# Designing a minibinder for a DUF1311 domain-containing protein

Our target is a DUF1311 domain-containing protein from Hyphomicrobiales.

Target sequence: MRLPVAVALCLAALPAAAQDWDCDKPADLPQQGMNWCAYQDWQRADRALNVAWPLVVEKAKALDEINREYHPEQANFHDNLLKAQRAWIDYRDGHCGAEGAQYTGGSIRPLIENSCKAQMTRMRTEELLLLLEEG

Starting binder: MSKREKKEAKLRLRYVVAVAKILGKDEEKVEELEKAIDEEDLEEALRLARKFLKEMMKEYKGDPDLSRLLKKMASPIERILEREF

Computed backbone of the complex, before any changes:
Amino acid sequence: MRLPVAVALCLAALPAAAQDWDCDKPADLPQQGMNWCAYQDWQRADRALNVAWPLVVEKAKALDEINREYHPEQANFHDNLLKAQRAWIDYRDGHCGAEGAQYTGGSIRPLIENSCKAQMTRMRTEELLLLLEEG
Amino acid sequence: MSKREKKEAKLRLRYVVAVAKILGKDEEKVEELEKAIDEEDLEEALRLARKFLKEMMKEYKGDPDLSRLLKKMASPIERILEREF
């Protein structure tokens, strides 16, 4: 077998540059830039949620372990936390998709959806952090 | 410190360890903090965690979401240090 490897090839496929939108003043950008900045904003909010999430999961497991001996049917913090998080993801995507659908065919739709998700993700992160405050 | 206050301090310190691991921060500092917690040298553990959080907050100054989270981790540690030490 001696077919040439199209490997060089990853070089030809690489993006020519990193993202070059300046998100300091996103309202000054064209729609594509505003959409991209809203996506980045949601990704920052999502990263913070993913930092908070394992902390709450660890607390939930620890509290359930303490309660398993004397209150086994009530040691369900982790199960309810998982149920709530799965439902929240579906709610976020459904609600923000509905907001975006008001702009079907418009180039603004990703801005609306990403901004919606960023706001909801920040609110959810605050709820998770409040669960860490209870002793 | 009371038994309840020691439990709170350890919980707050373990959150700092977890955050540092998730963010992939200085493994040697994480191990130093874990050792102080395990040895129940809580004053040293709290001072290490405060310093570590300040370093992380400086690194993530341009990220308002992580900065807010780190500040929420730092406030209880500062309060315990001011009250107890």
């Amino acid at each position: 077998m001696r077919l040439p490897v199209a490997v060089a090839l990853c070089l030809a496929a690489l993006p020519a540059a990193a993202q070059d939108w300046d998100c300091d003043k996103p309202a000054d950008l064209p729609q594509q830039g505003m959409n991209w900045c809203a996506y980045q904003d949601w990704q920052r909010a999502d990263r913070a949620l993913n930092v908070a999430w394992p902390l709450v999961v660890e607390k939930a497991k620890a509290l359930d372990e303490i309660n398993r001996e004397y209150h086994p049917e009530q040691a369900n913090f982790h199960d309810n936390l998982l149920k709530a998080q799965r439902a929240w993801i579906d709610y976020r995507d459904g609600h923000c998709g509905a907001e975006g659908a008001q702009y079907t065919g418009g180039s603004i739709r990703p801005l609306i959806e990403n901004s919606c998700k960023a706001q909801m993700t920040r609110m959810r992160t605050e709820e998770l952090l409040l669960l860490l405050e209870e002793g | 410190m009371s038994k309840r206050e020691k439990k709170e301090a350890k919980l707050r310190l373990r959150y700092v360890v977890a955050v540092a691991k998730i963010l992939g921060k200085d493994e040697e500092k994480v191990e130093e903090l874990e050792k102080a917690i395990d040895e129940e040298d809580l004053e040293e553990a709290l001072r290490l965690a405060r310093k570590f959080l300040k370093e992380m907050m400086k690194e993530y100054k341009g990220d308002p979401d992580l900065s807010r989270l780190l500040k929420k981790m730092a406030s209880p540690i500062e309060r315990i240090l001011e009250r107890e030490f």

Every structure and binding effect here is a computed prediction that only experiments could confirm.

## Contacts from helices 1 and 4

Our first candidate is L66A, in the binder's helix 4, and with this swap the complex is predicted to form far less readily. Leucine lies against the target's R47, A48 and V51, whereas alanine keeps no lasting contact. The binder's L23 moves in on R47 and V51, but its V19, I22 and K72 each lose an interaction. The leucine's bulk probably helps seat both helices. The starting design remains the parent, our best so far and the base for the next swap.

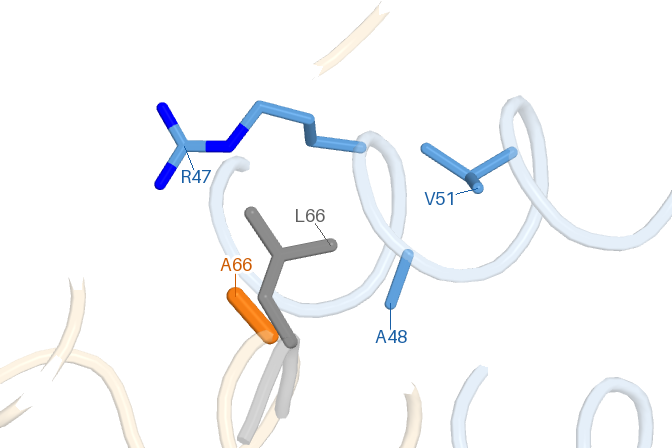
L66A beside the target's R47, A48 and V51, with the old side chain gray, the new one orange and target residues blue. Only one of the repeated predictions is pictured each time, with dashes for its possible hydrogen bonds; the description keeps to bonds found in a majority of the models.

One position earlier, D65Y in the binder is expected to lower affinity for the target. The aspartate sits against the target's R44 and A45 and forms a salt bridge with R122, although it is also near the like-charged D41. Tyrosine touches all of these and hydrogen-bonds to D41, but it cannot form the salt bridge. That charge pairing seems to be worth more than the added contact, and we keep the aspartate.

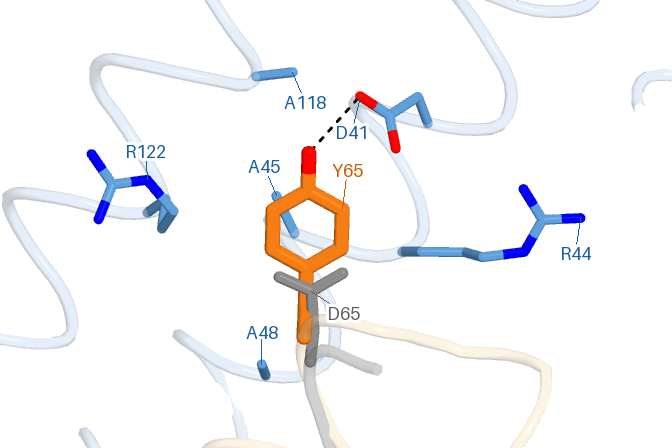
D65Y among the target's D41, R44, A45 and R122.

The Y15I/R68Y variant's predicted affinity is about the same as the parent's. On helix 1, isoleucine keeps the old tyrosine's contact with the target's L132 and adds L55. On helix 4, position 68 trades a salt bridge with the target's E126 for a hydrogen bond, and rests against E126 and L129. Meanwhile, the binder's K72 loses those same partners, and its V19 leaves the target's V51. Gains and losses may simply cancel, and neither swap is retained.

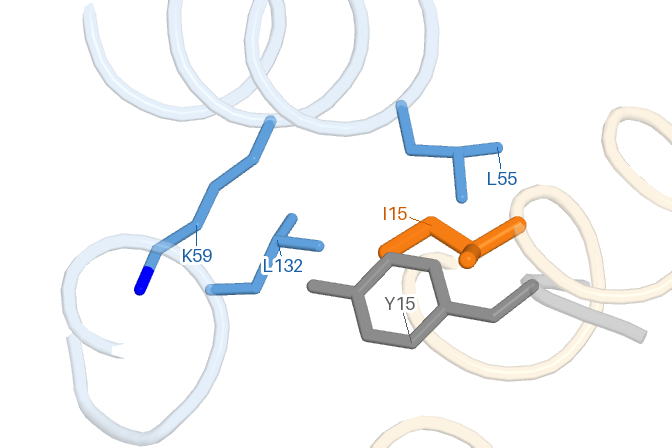
Y15I near the target's L55, K59 and L132.

With L23Q/M73K, the modelled complex forms far less readily, and the binder has no reliable placement. In the parent, L23 on helix 1 only grazes the target's V51, while M73 on helix 4 meets its L55. Putting polar and charged groups beside these greasy residues is plausibly costly, but we cannot say which swap matters more. We drop both.

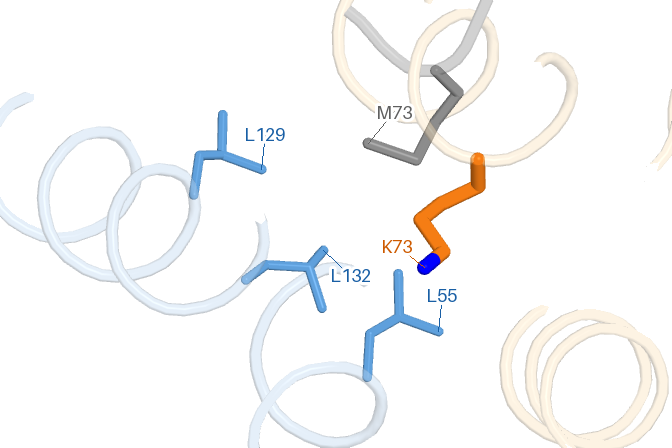
M73K near the target's L55, L129 and L132.

L69I in the binder is expected to leave affinity essentially intact. This helix 4 leucine touches the target's V51 and A52. Isoleucine keeps V51 and exchanges A52 for A48 and L129, while the binder's D65 slips off the target's R44. A branched hydrophobic residue of equal size apparently serves about as well, so the parent stands.

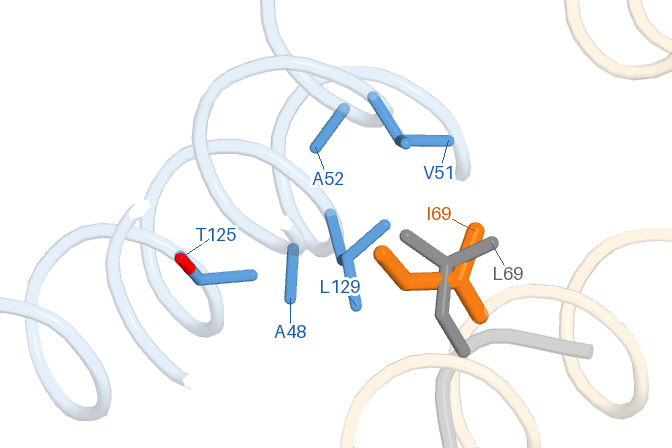
L69I with the target's A48, V51, A52 and L129.

## Helix 4 and the loop before it

For D65Q/L66D, computed affinity is far lower than the parent's, and no dependable bound structure emerges. Glutamine removes the charge that pairs with the target's R122. Aspartate puts a charge where leucine covered the target's A48 and V51. Either could be damaging, and moving the acid along by one residue does not appear to stand in for D65. The pair is discarded.

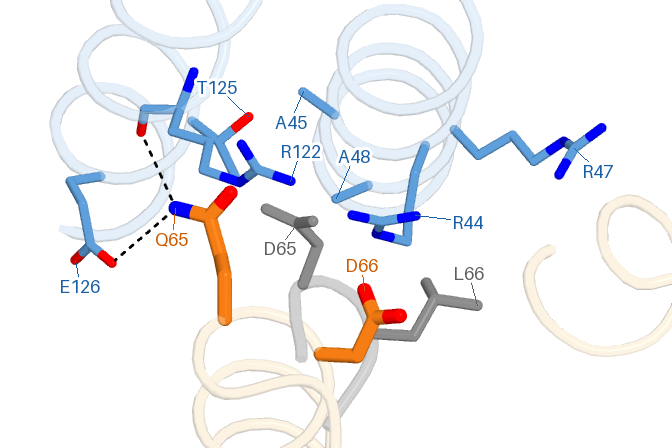
D65Q/L66D near the target's R44, A45, R47, A48 and R122.

Upon L66R/L69V, the complex is predicted to form far less readily, again without a trustworthy arrangement. The parent's leucines together cover the target's R47, A48, V51 and A52. Arginine would bring positive charge toward R47 and its nonpolar neighbours, and valine would shorten the reach of position 69. The arginine is a reasonable suspect, though this candidate does not isolate it. Both leucines stay.

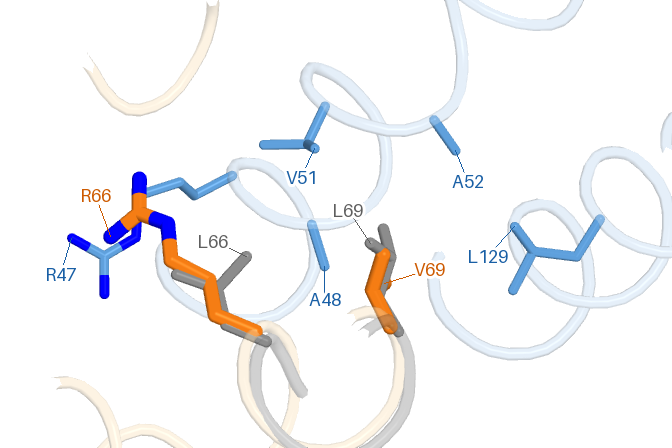
L66R/L69V laid onto the parent's pose, with the target's R47, A48, V51, A52 and L129.

D65I in the binder is expected to lower affinity sharply. Its bound position is too uncertain for us to read new contacts, but we know that isoleucine cannot replace the salt bridge to the target's R122. Unlike tyrosine, it also offers no hydrogen bond to the target's D41, which may be why it fares worse still. D65 remains.

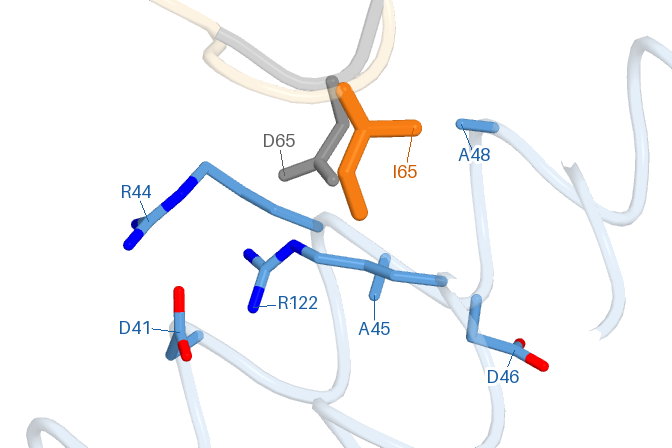
D65I laid onto the parent's pose, with the target's D41, R44, A45 and R122.

Seemingly, the D63E variant's modelled affinity matches the parent's. This loop aspartate touches the target's R44 and forms a salt bridge with R47. The longer glutamate gives up the R44 contact but preserves the bridge. Either acid appears to suit this basic patch, and we carry on with aspartate.

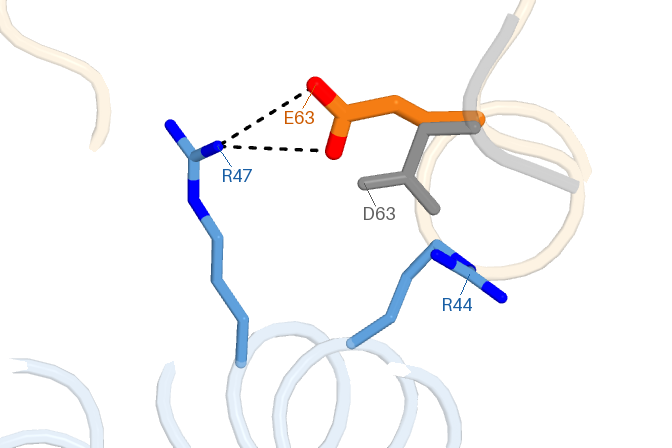
D63E beside the target's R44 and R47.

With L69M, the complex is expected to form less readily. Methionine keeps the leucine's contacts with the target's V51 and A52 and extends to A48 and L129, while the binder's K72 loses touch with L129. The contacts alone do not explain the decline, though ordering a more flexible chain may carry a cost. Notice that touching more residues need not improve a design. Leucine stays.

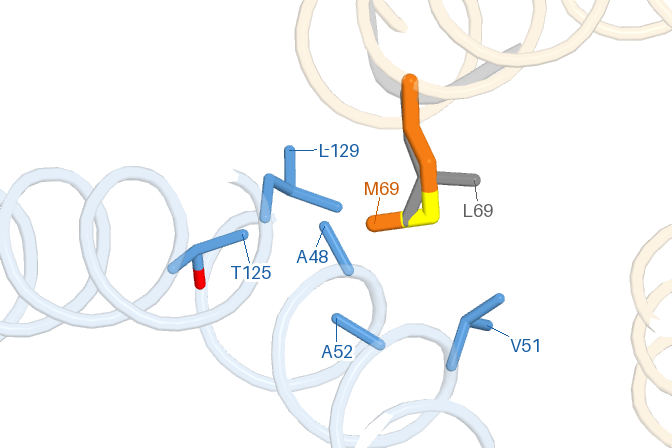
L69M with the target's A48, V51, A52 and L129.

## Around the target's V51 and L55

Y15V/V19W, both in the binder's helix 1, is expected to lower affinity greatly. Position 15 leaves the target's L132 for L55. Tryptophan at 19 meets the target's V51 and L55, just as valine did, and the binder's D65 loses contact with the target's R44. The large ring may crowd the interface, or losing L132 may hurt; we cannot separate these possibilities. Neither swap goes forward.

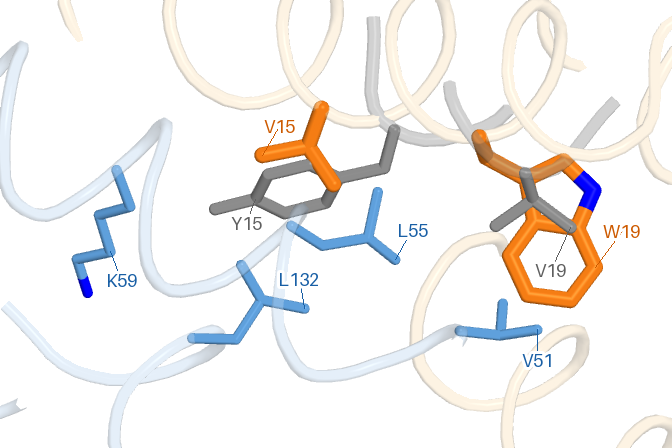
Y15V/V19W near the target's V51, L55, K59 and L132.

Compared with the parent, Y15A/L66V has a far lower predicted affinity. Valine still reaches the leucine's partners on the target, R47, A48 and V51, while position 15 again exchanges L132 for L55. Helix 1 appears to shift: its L11 and R14 now meet the target's E58, and its A18 meets P54. However, the binder's V19, I22 and D65 lose the target's L55, V51 and R44, respectively. The smaller side chains may let the binder settle into a poorer fit, and we keep the parent.

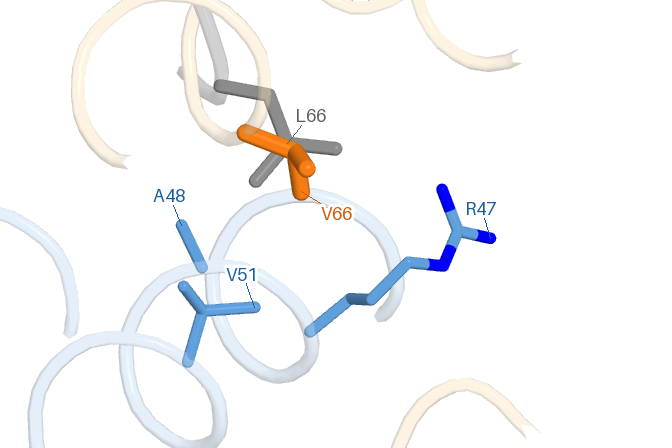
L66V beside the target's R47, A48 and V51.

## The target's helix from R122 to E133

Upon R68N/K72R in helix 4, the modelled complex forms more readily. Asparagine at 68 gives up the salt bridge with the target's E126 and only brushes L129. Arginine at 72 keeps the lysine's bridge to E126 and its contact with L129, and also pairs with the target's E133. Its long chain and broad charged tip seem well suited to spanning these acids. The swaps come together, so the credit belongs to the pair, and this candidate becomes the parent.

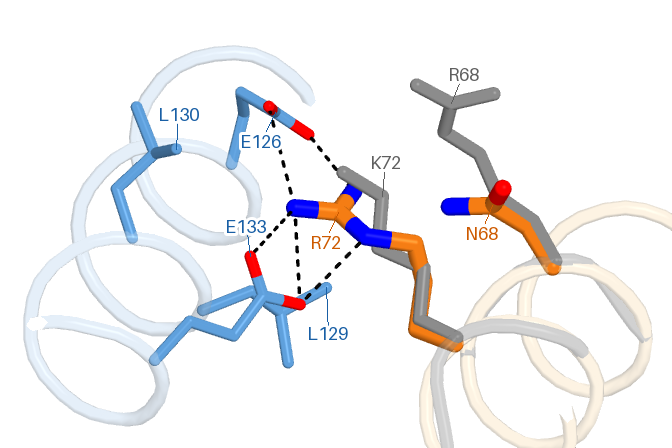
R68N/K72R facing the target's E126, L129, L130 and E133.

On this new parent, D65I/N68M is expected to lower affinity severely, leaving no credible binding geometry. Here D65 forms salt bridges with the target's R44 and R122, which isoleucine cannot do, while methionine replaces an asparagine that hardly engages the target. D65I alone was already very damaging, so it may well account for this result, and we learn little about methionine. Both swaps are set aside.

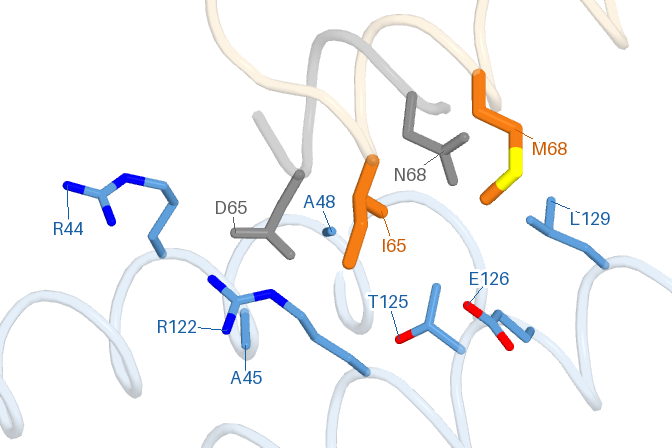
D65I/N68M near the target's R44, A45, R122, E126 and L129.

The Y15R variant's computed affinity is higher than the parent's. Like tyrosine, arginine lies against the target's L132, but it also hydrogen-bonds to that residue's backbone. Its carbon chain can supply nonpolar contact while its tip donates the bond, a likely source of the gain. We add Y15R to the parent.

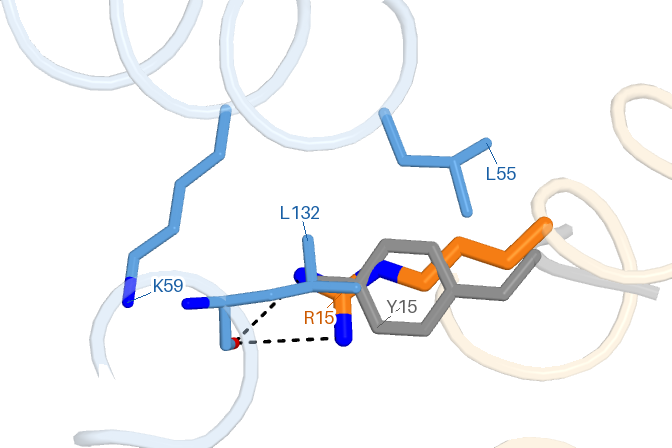
Y15R with the target's L55, K59 and L132.

With L69V/M73L, the complex is predicted to form about as readily. Valine at 69 moves from the target's V51 and A52 to A48 and L129, and leucine at 73 preserves the methionine's contact with L55. The binder's L66 adjusts, leaving the target's R47 and A48 for V51. These hydrophobic residues seem able to share out the surface in different ways. Valine's tolerance here also strengthens our suspicion of L66R in the earlier pair. The parent is unchanged.

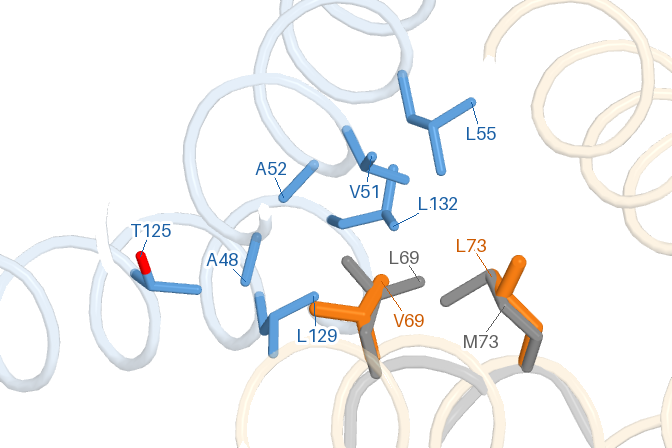
L69V/M73L near the target's A48, V51, A52, L55 and L129.

R72T in the binder is expected to lower affinity for the target. The short, neutral threonine makes no sustained contact, giving up the arginine's salt bridges with the target's E126 and E133 and its contact with L129. The binder's R12 and R15 now pair with E133, apparently without making up the loss. This supports a long, positive side chain at 72, and arginine stays.

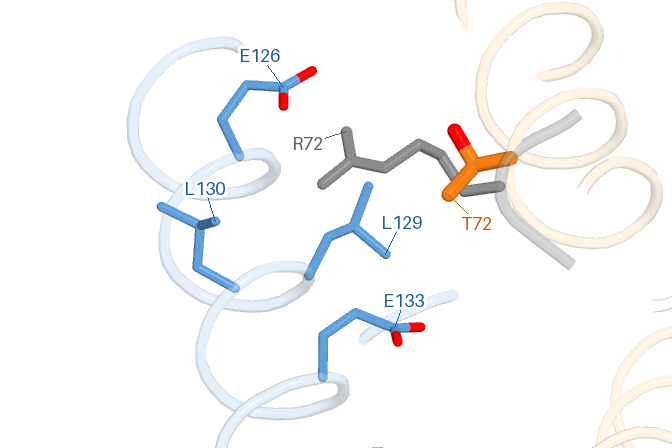
R72T facing the target's E126, L129, L130 and E133.

## What this target wants from a binder

The best design overall carries Y15R/R68N/K72R. It is predicted to bind far better than the starting binder, and its interface is modelled with confidence.

Final binder: MSKREKKEAKLRLRRVVAVAKILGKDEEKVEELEKAIDEEDLEEALRLARKFLKEMMKEYKGDPDLSNLLKRMASPIERILEREF

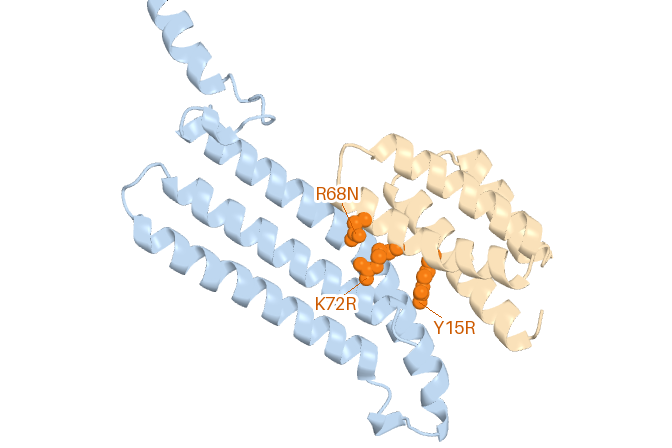
The whole final complex, with the target pale blue, the binder pale orange and the side chains that differ from the start as orange spheres.

The predictions favor a hydrophobic centre over the target's A48, V51, A52, P54 and L55, supplied by the binder's V19, I22, L23, L66, L69 and M73. Leucine is preferred at 66: every candidate replacing it fares far worse, although only alanine is tested alone. Position 69 accepts isoleucine, or valine alongside M73L, but does less well with methionine.

Around that centre, they favor complementary charges and hydrogen bonds. The binder's D65 pairs with the target's R122, and either acid serves at 63, near the target's R44 and R47. Arginine at 72, introduced with asparagine at 68, spans the target's E126 and E133. Arginine at 15 holds the target's L132 through both nonpolar contact and a backbone hydrogen bond.

The computed results argue against removing the charge at 65 or 72 and against shrinking L66. With less certainty, because those swaps come in pairs, they also discourage polar or charged residues in the hydrophobic centre, a bulky ring at 19, and small residues at 15 that lose touch with the target's L132.